# A nanobody against a Polaribacter T9SS type A sorting domain-containing protein

Target sequence, possibly one domain of the protein: MSTYTNVYADNKNNQIVISKNNDVEINNIALFNILGKKVILWNIKEQKSDYQLDIYKQLPTGVYIVKVNTDKGNINKKVLIE

Starting nanobody: QVQLVESGGGLVQAGGSLRLSCAVSGRLDETYALGWFRQAPGKEREFVATIFWGRPNTLYADSVKGRFTISRDTAKNMVFLQMNSLKIEDTALYYCAVRNLRYGYRPNYPGGYIYWGQGTQVTVSS

Here is the predicted structure of the unmutated complex.
């Protein structure tokens, strides 16, 4: 049994997309710019196998870090936001 | 703490146009989005359109794309739905609703909306 969490930016829809199996519970997701500043926080209210998280702020094009806070620790993924 | 009052509904002939308004009392910021839903008699509440409060991002149900336009005026605390090329099947009670973008709900899921108006009736006749 392997834990699976996939994270990417869907720039067409201005969303961060997360897919996971049921072994992991997500508490929140945060988006950081390359300088380490938190620019968006999503507080998860319902456990699902997939999330489509709106990028509700205008963000400069560039590389960002998605931090997924879970019951099993944090997962960090680099994404390109356009 | 947010109250929503819809207006602008009425009777209109097929092919006609109507503009709905949603007056928002209370304070909204960039973490919110507003949506329009509709419910015909005997049917489930159906997503129509949504717009972010802090930026002009929109999403429409396929059944209304190209005919309906959602917009907002943040200075007046209002959201609008311009409905063109109306069809008989657009007949419904139209609701304005608010969701918080931080909670990760899909925009077409009614359970993700925390405040609702009482609705305004739109009736399209042939």
């Amino acid at each position: 049994m392997s834990t699976y969490t996939n994270v990417y930016a869907d720039n067409k829809n201005n969303q961060i997309v997360i897919s996971k199996n049921n072994d992991v519970e997500i508490n929140n997701i945060a988006l950081f710019n390359i300088l380490g500043k938190k620019v968006i926080l999503w507080n998860i209210k319902e456990q699902k196998s997939d999330y489509q998280l709106d990028i509700y702020k205008q963000l400069p094009t560039g590389v960002y870090i998605v931090k997924v806070n879970t019951d099993k620790g944090n997962i960090n993924k680099k994404v390109l936001i356009e | 703490q947010v109250q929503l009052v819809e207006s602008g509904g009425g009777l209109v002939q097929a092919g006609g146009s109507l503009r709905l308004s949603c007056a928002v009392s209370g304070r909204l910021d960039e973490t919110y989005a507003l949506g329009w839903f509709r419910q015909a008699p005997g049917k489930e509440r159906e997503f129509v359109a949504t717009i972010f409060w802090g930026r002009p991002n929109t999403l429409y149900a396929d059944s209304v794309k190209g005919r309906f336009t959602i917009s907002r005026d943040t200075a007046k605390n209002m959201v609008f739905l311009q409905m063109n090329s109306l069809k008989i099947e657009d007949t419904a009670l139209y609701y304005c609703a608010v969701r918080n973008l931080r909670y990760g709900y899909r925009p077409n899921y009614p359970g993700g909306y925390i405040y609702w108006g009482q609705g305004t009736q739109v009736t399209v006749s042939s």

The site spans the target's strand residues Asn43 and Asp54 and loop residues including Lys45, Lys48, Tyr56 and Lys57, offering charges, exposed backbone and an aromatic ring. All three of the nanobody's binding loops, CDR1 to CDR3, reach it. Numbering is sequential along each chain and follows no antibody scheme.

Every structure and effect described here is computed, not measured. Each candidate carries mutations in the nanobody and is compared with the working design, the best so far.

## CDR2 and CDR3 around the target's Asp54 and Tyr56

The first candidate is Leu101→His + Gly104→His, in CDR3. Leu101 rests against the target's Asp54 and Tyr56, while the Gly104 backbone hydrogen-bonds to target Lys48. Predicted affinity is lower. No reliable complex emerges, and neither histidine can be blamed individually.

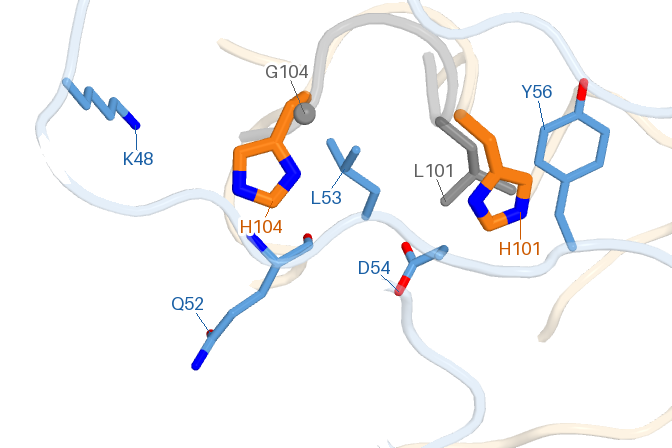
Leu101→His + Gly104→His near target Lys48, Asp54 and Tyr56, with old side chains gray, new ones orange and target residues blue. Throughout, dashed lines are the polar contacts of just the one model drawn; the text counts only contacts that most of the models share.

In CDR2, Arg55→Thr replaces a residue that lies along the target's Tyr56 and Lys57 and hydrogen-bonds to its Gln58 and the backbone of its Ile55 and Lys57. The mutation is predicted to be harmless, with no clear gain, and is not kept. Threonine touches only target Gln58, suggesting that arginine's bonds bring little net benefit.

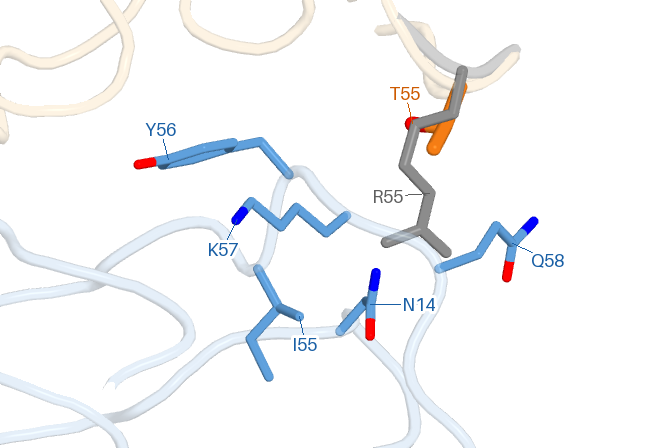
Arg55→Thr beside target residues Ile55 to Gln58.

Leu101→Ile alters only the branching of the side chain lying against target Asp54 and Tyr56. This candidate is a poorer predicted binder. Its placement is uncertain, but branching next to the backbone may fit less well than leucine's shape.

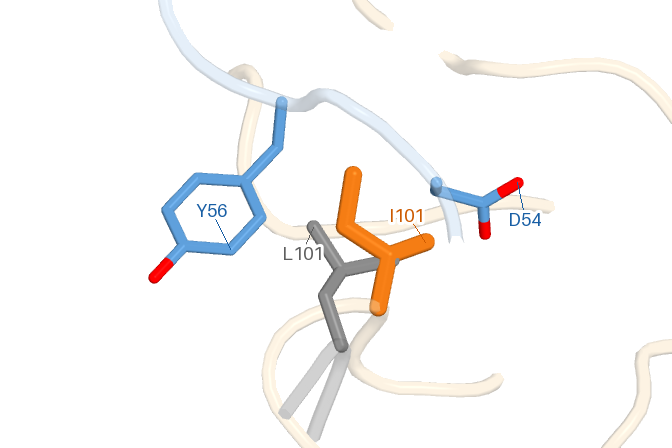
Leu101→Ile near target Asp54 and Tyr56.

Phe52→Asp + Tyr103→Gly removes two rings, the first contacting the target's Asp54 and Tyr56, the second its Asn43 and Lys45. The pair is predicted to be damaging. With no dependable model, lost packing and repulsion from target Asp54 are both possible causes.

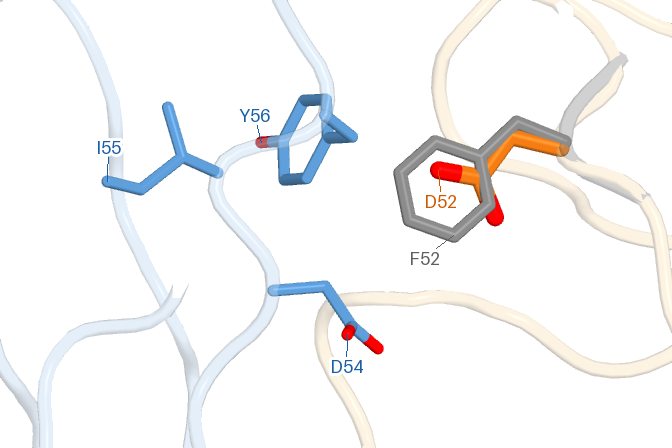
Phe52→Asp near target Asp54 and Tyr56, with the candidate overlaid on the earlier design's pose.

## CDR3 near the target's Lys48 and Leu53

Gly104→Glu adds an acidic side chain where only the backbone bonds to target Lys48. It is predicted to be tolerated, leaving the working design unchanged. Glutamate forms a salt bridge with that lysine and touches target Leu53. However, the nanobody's Arg99 and Leu101 lose target Asp54, and its Arg106 loses target Asp50, so gains and losses may cancel.

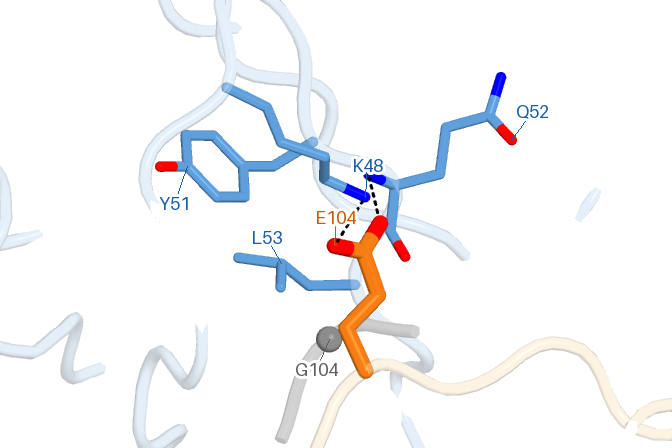
Gly104→Glu near target Lys48 and Leu53.

Arg106→Ile exchanges the salt-bridge partner of target Asp50 for a hydrophobic residue. Predicted affinity drops. The complex cannot be modelled with confidence, though the charge pair may matter in this version of the loop.

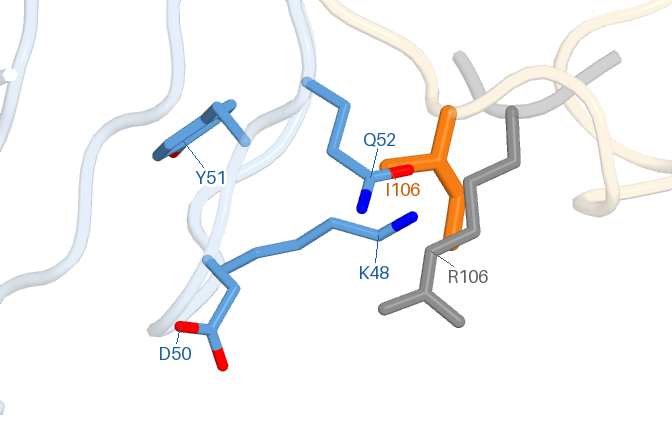
Arg106→Ile near target Lys48 and Asp50.

Gly104→Pro puts a rigid ring in place of the flexible residue bonded to target Lys48. The result is a far better predicted binder and becomes the working design. Proline settles against the target's Ile44 and Leu53, although the same Arg99, Leu101 and Arg106 contacts disappear as with glutamate. Hydrophobic packing together with a stiffer loop probably outweighs those losses.

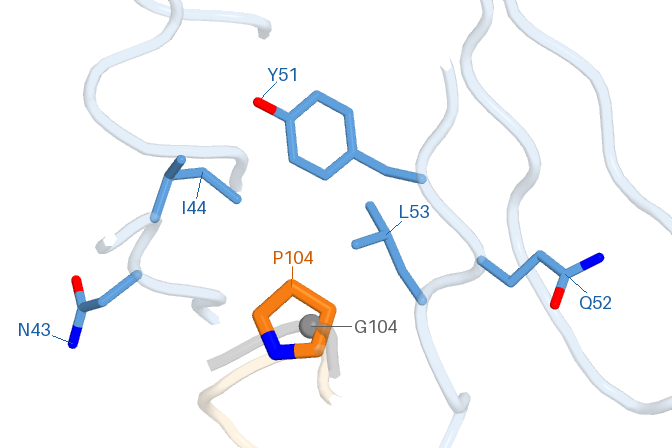
Gly104→Pro beside target Ile44 and Leu53.

## The target's Asn13 and Asn14 and the neighboring strands

Arg55→Tyr acts on a residue that now hydrogen-bonds to the target's Gln58 and Ile55 backbone and leans on its Tyr56 and Lys57. The mutation is predicted to be helpful and is carried forward. Tyrosine keeps the backbone bond and lies along target Tyr56, Lys57 and Gln58, while the nanobody's Arg99 and Leu101 regain target Asp54. A flat ring with a polar tip seems to suit this loop.

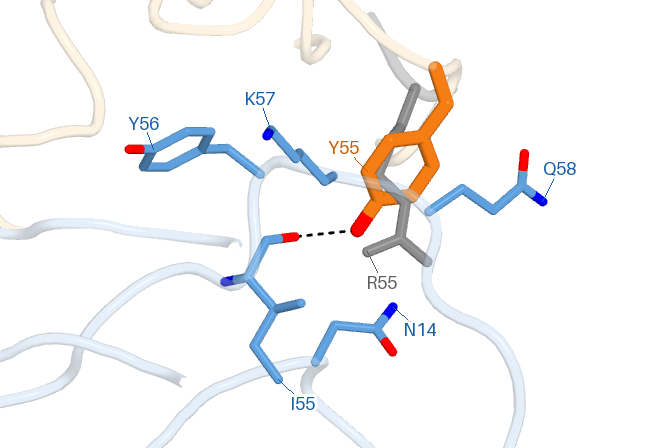
Arg55→Tyr against target residues Ile55 to Gln58.

Next comes Asn57→Tyr + Arg102→Val. Asn57 only grazes target Asn14, whereas Arg102 touches target Tyr56 and shares a backbone-to-backbone hydrogen bond with target Asn43. Predicted affinity is higher, and both mutations join the working design. Tyr57 meets target Asn14 and bonds to the target's Asn13 backbone. Val102 preserves arginine's contacts and adds packing on target Trp42 and Asn43. Either could account for the gain.

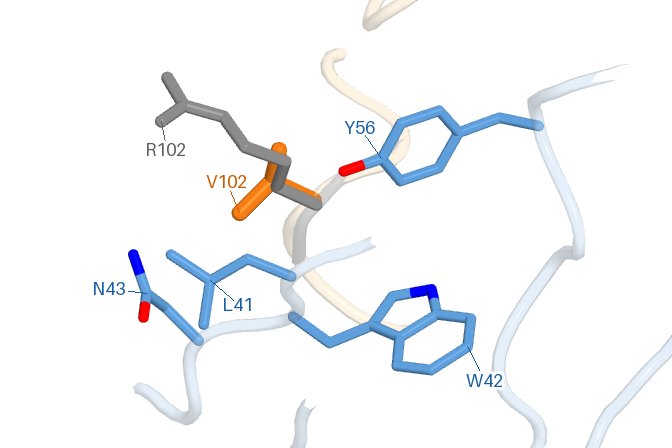
Arg102→Val beside target Trp42, Asn43 and Tyr56.

Pro104→Leu offers a larger hydrophobic side chain where the ring meets target Ile44 and Leu53. It is predicted to be severely damaging. No trustworthy arrangement is found, but hydrophobicity alone appears insufficient here.

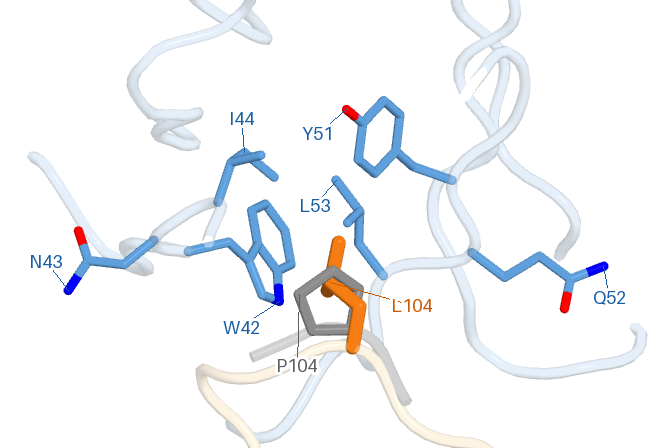
Pro104→Leu near target Ile44 and Leu53.

Tyr55→Asp + Val102→Trp changes two contact points. Tyr55 lies along the target's loop, bonding to its Ile55 backbone and now also its Asn14, while Val102 contacts target Trp42, Asn43 and Tyr56. Predicted affinity falls sharply. The pose is unresolved, so the loss of one ring cannot be separated from possible crowding by the other.

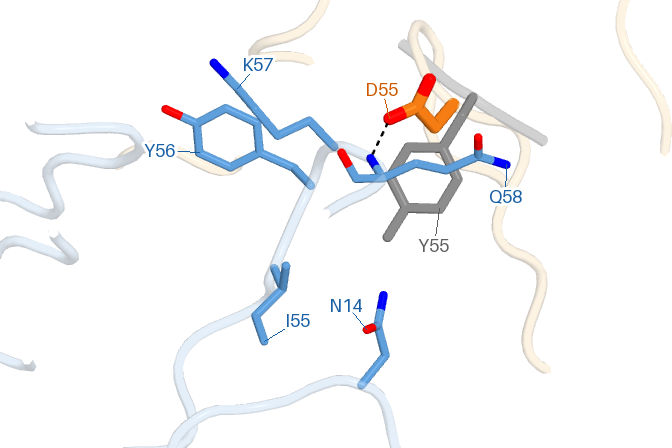
Tyr55→Asp near target Asn14 and residues Ile55 to Gln58.

Tyr55→Arg returns the original residue to the position bonded to target Asn14 and Ile55. This is a much poorer predicted binder. Arginine keeps the Ile55 backbone bond but only packs on Asn14. The nanobody's Tyr57 also loses target Asn13 and Asn14, and Arg99 loses its salt bridge, suggesting that Tyr55 now supports contacts beyond its own.

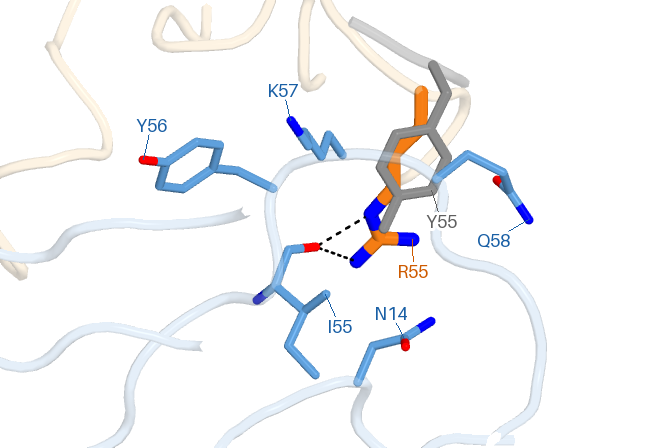
Tyr55→Arg beside target Asn14, Ile55, Tyr56 and Lys57.

Pro104→Gly takes away the ring that sits on target Ile44 and Leu53. The reversal is predicted to be very harmful. Glycine merely brushes target Lys48, Gln52 and Leu53, and probably leaves the loop more mobile.

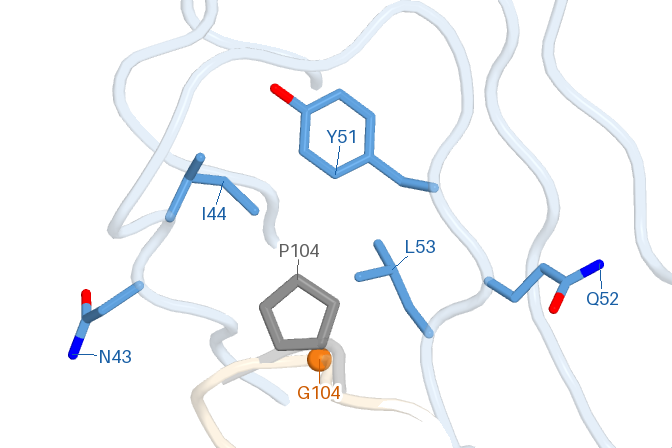
Pro104→Gly near target Ile44, Gln52 and Leu53.

Tyr57→Asn shortens the residue that reaches target Asn14 and the Asn13 backbone, while leaving Val102 in place. Predicted affinity is lower. Asparagine scarcely reaches target Asn14, so tyrosine's length and hydrogen bond appear to contribute in their own right. Valine's separate contribution remains unknown.

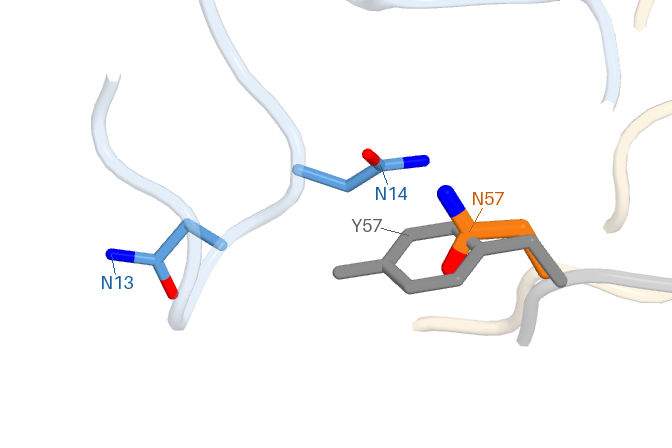
Tyr57→Asn near target Asn13 and Asn14.

With Pro104→Ala, a methyl group replaces the ring against target Ile44 and Leu53. The candidate is a far poorer predicted binder. Alanine makes only glancing contact with these residues and their neighbors. Since neither smaller residues nor leucine can stand in, proline's particular shape and backbone restraint are the likely advantage.

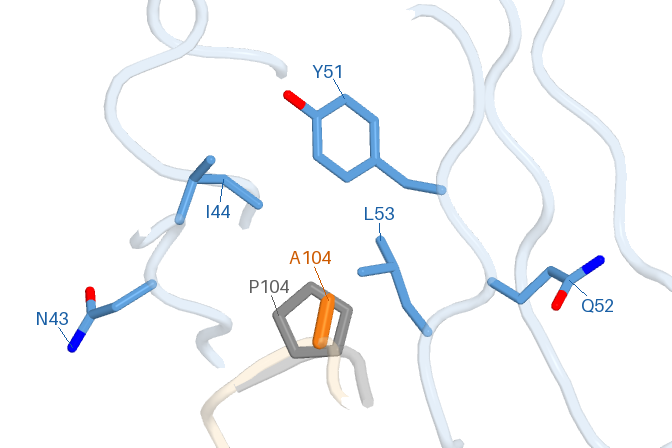
Pro104→Ala near target Asn43, Ile44 and Leu53.

## The rim of the target's Tyr56 and the adjoining contacts

Thr31→Val + Tyr103→Gln pairs a CDR1 mutation at a contact with target Tyr56 and a CDR3 mutation at a contact with target Asn43 and Lys45. Together they are predicted to be highly damaging. No credible complex is available to show why. Both candidates lacking Tyr103 fare poorly, but each carries a second mutation.

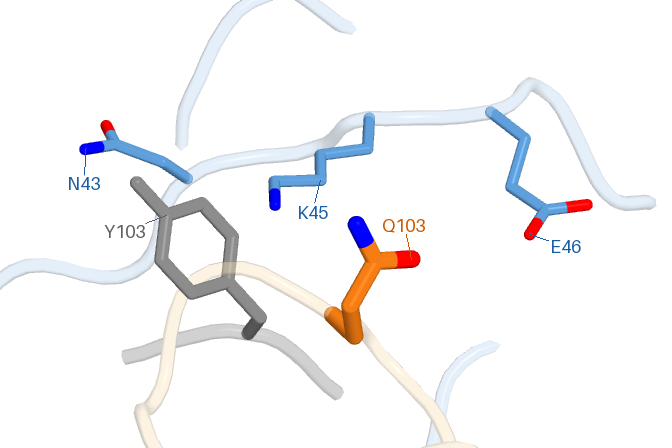
Tyr103→Gln near target Asn43 and Lys45, with the candidate overlaid on the earlier design's pose.

Thr31→Asp introduces a charge where threonine rests on target Tyr56. Predicted affinity is much lower. Aspartate hardly touches the ring, and the nanobody's Val102 loses target Trp42. A carboxylate, which is costly to strip of water, is probably a poor partner for this aromatic surface.

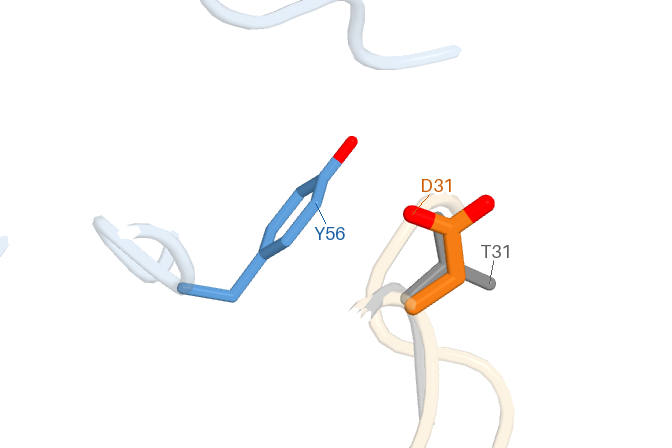
Thr31→Asp beside target Tyr56.

Tyr55→Phe removes just the hydroxyl from the residue bonded to target Asn14 and the Ile55 backbone. The mutation is predicted to be harmful. The ring still lies along target Tyr56, Lys57 and Gln58, but both hydrogen bonds vanish. A new bond from the nanobody's Arg106 to target Gln52 apparently cannot make up for them.

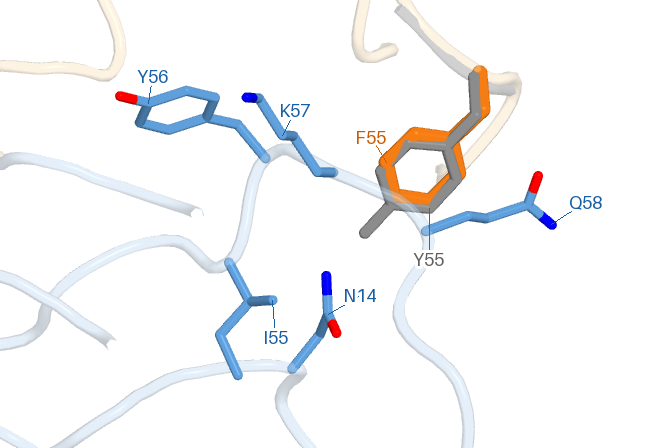
Tyr55→Phe near target Asn14 and residues Ile55 to Gln58.

Arg99→Ser puts a short, neutral residue in place of the salt-bridge partner of target Asp54. This is predicted to be strongly damaging, and no reliable pose results. The charge pair may matter, but Gly104→Pro was advantageous while losing it, so arginine may also help shape CDR3.

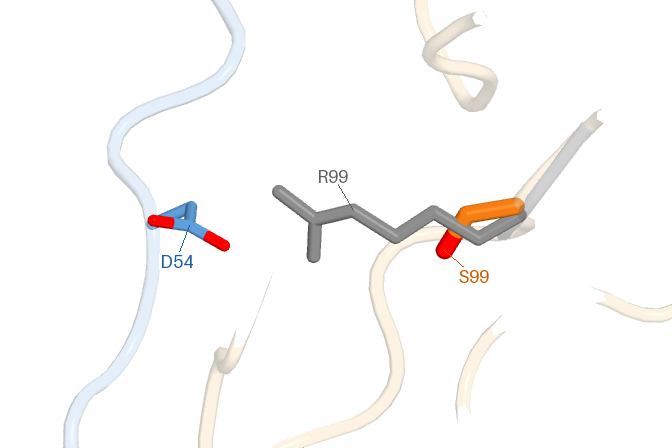
Arg99→Ser near target Asp54, with the candidate overlaid on the earlier design's pose.

## The assembled interface

The best design carries Arg55→Tyr + Asn57→Tyr + Arg102→Val + Gly104→Pro. It is a far better predicted binder than the starting nanobody, and its interface is modelled with confidence.

Final nanobody: QVQLVESGGGLVQAGGSLRLSCAVSGRLDETYALGWFRQAPGKEREFVATIFWGYPYTLYADSVKGRFTISRDTAKNMVFLQMNSLKIEDTALYYCAVRNLVYPYRPNYPGGYIYWGQGTQVTVSS

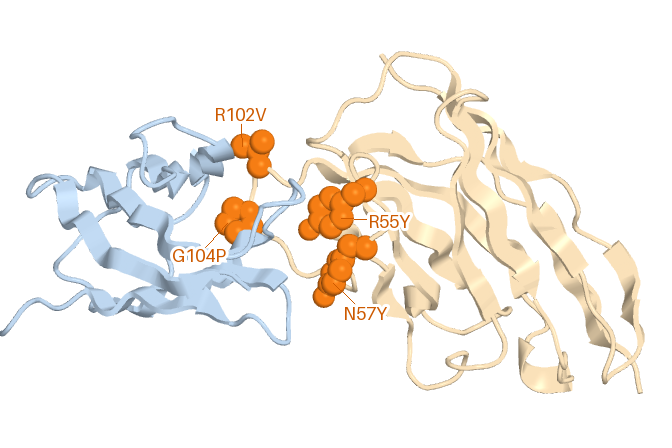
The final complex, with the target pale blue, the nanobody pale orange and side chains that differ from the start as orange spheres.

The predictions favor proline at nanobody position 104, against the target's Ile44 and Leu53. In CDR2 they favor tyrosine at 55, for both its ring and its hydrogen bonds to target Asn14 and Ile55, and another at 57 to reach the target's Asn13 backbone.

Around the target's Asp54 and Tyr56, they favor keeping the nanobody's long, basic Arg99, hydrophobic Leu101 and small, neutral Thr31. Its Phe52, Val102 and Tyr103 also supply packing, and position 102 pairs its backbone with target Asn43, though none of these three is tested alone.

The predictions disfavor aspartate at nanobody position 31, isoleucine at 101, serine at 99, loss of either CDR2 tyrosine, and glycine, alanine or leucine at 104. Overall, they favor closely fitted side chains and hydrogen bonds to the target's backbone, while an added salt bridge brings no gain when other contacts are lost with it.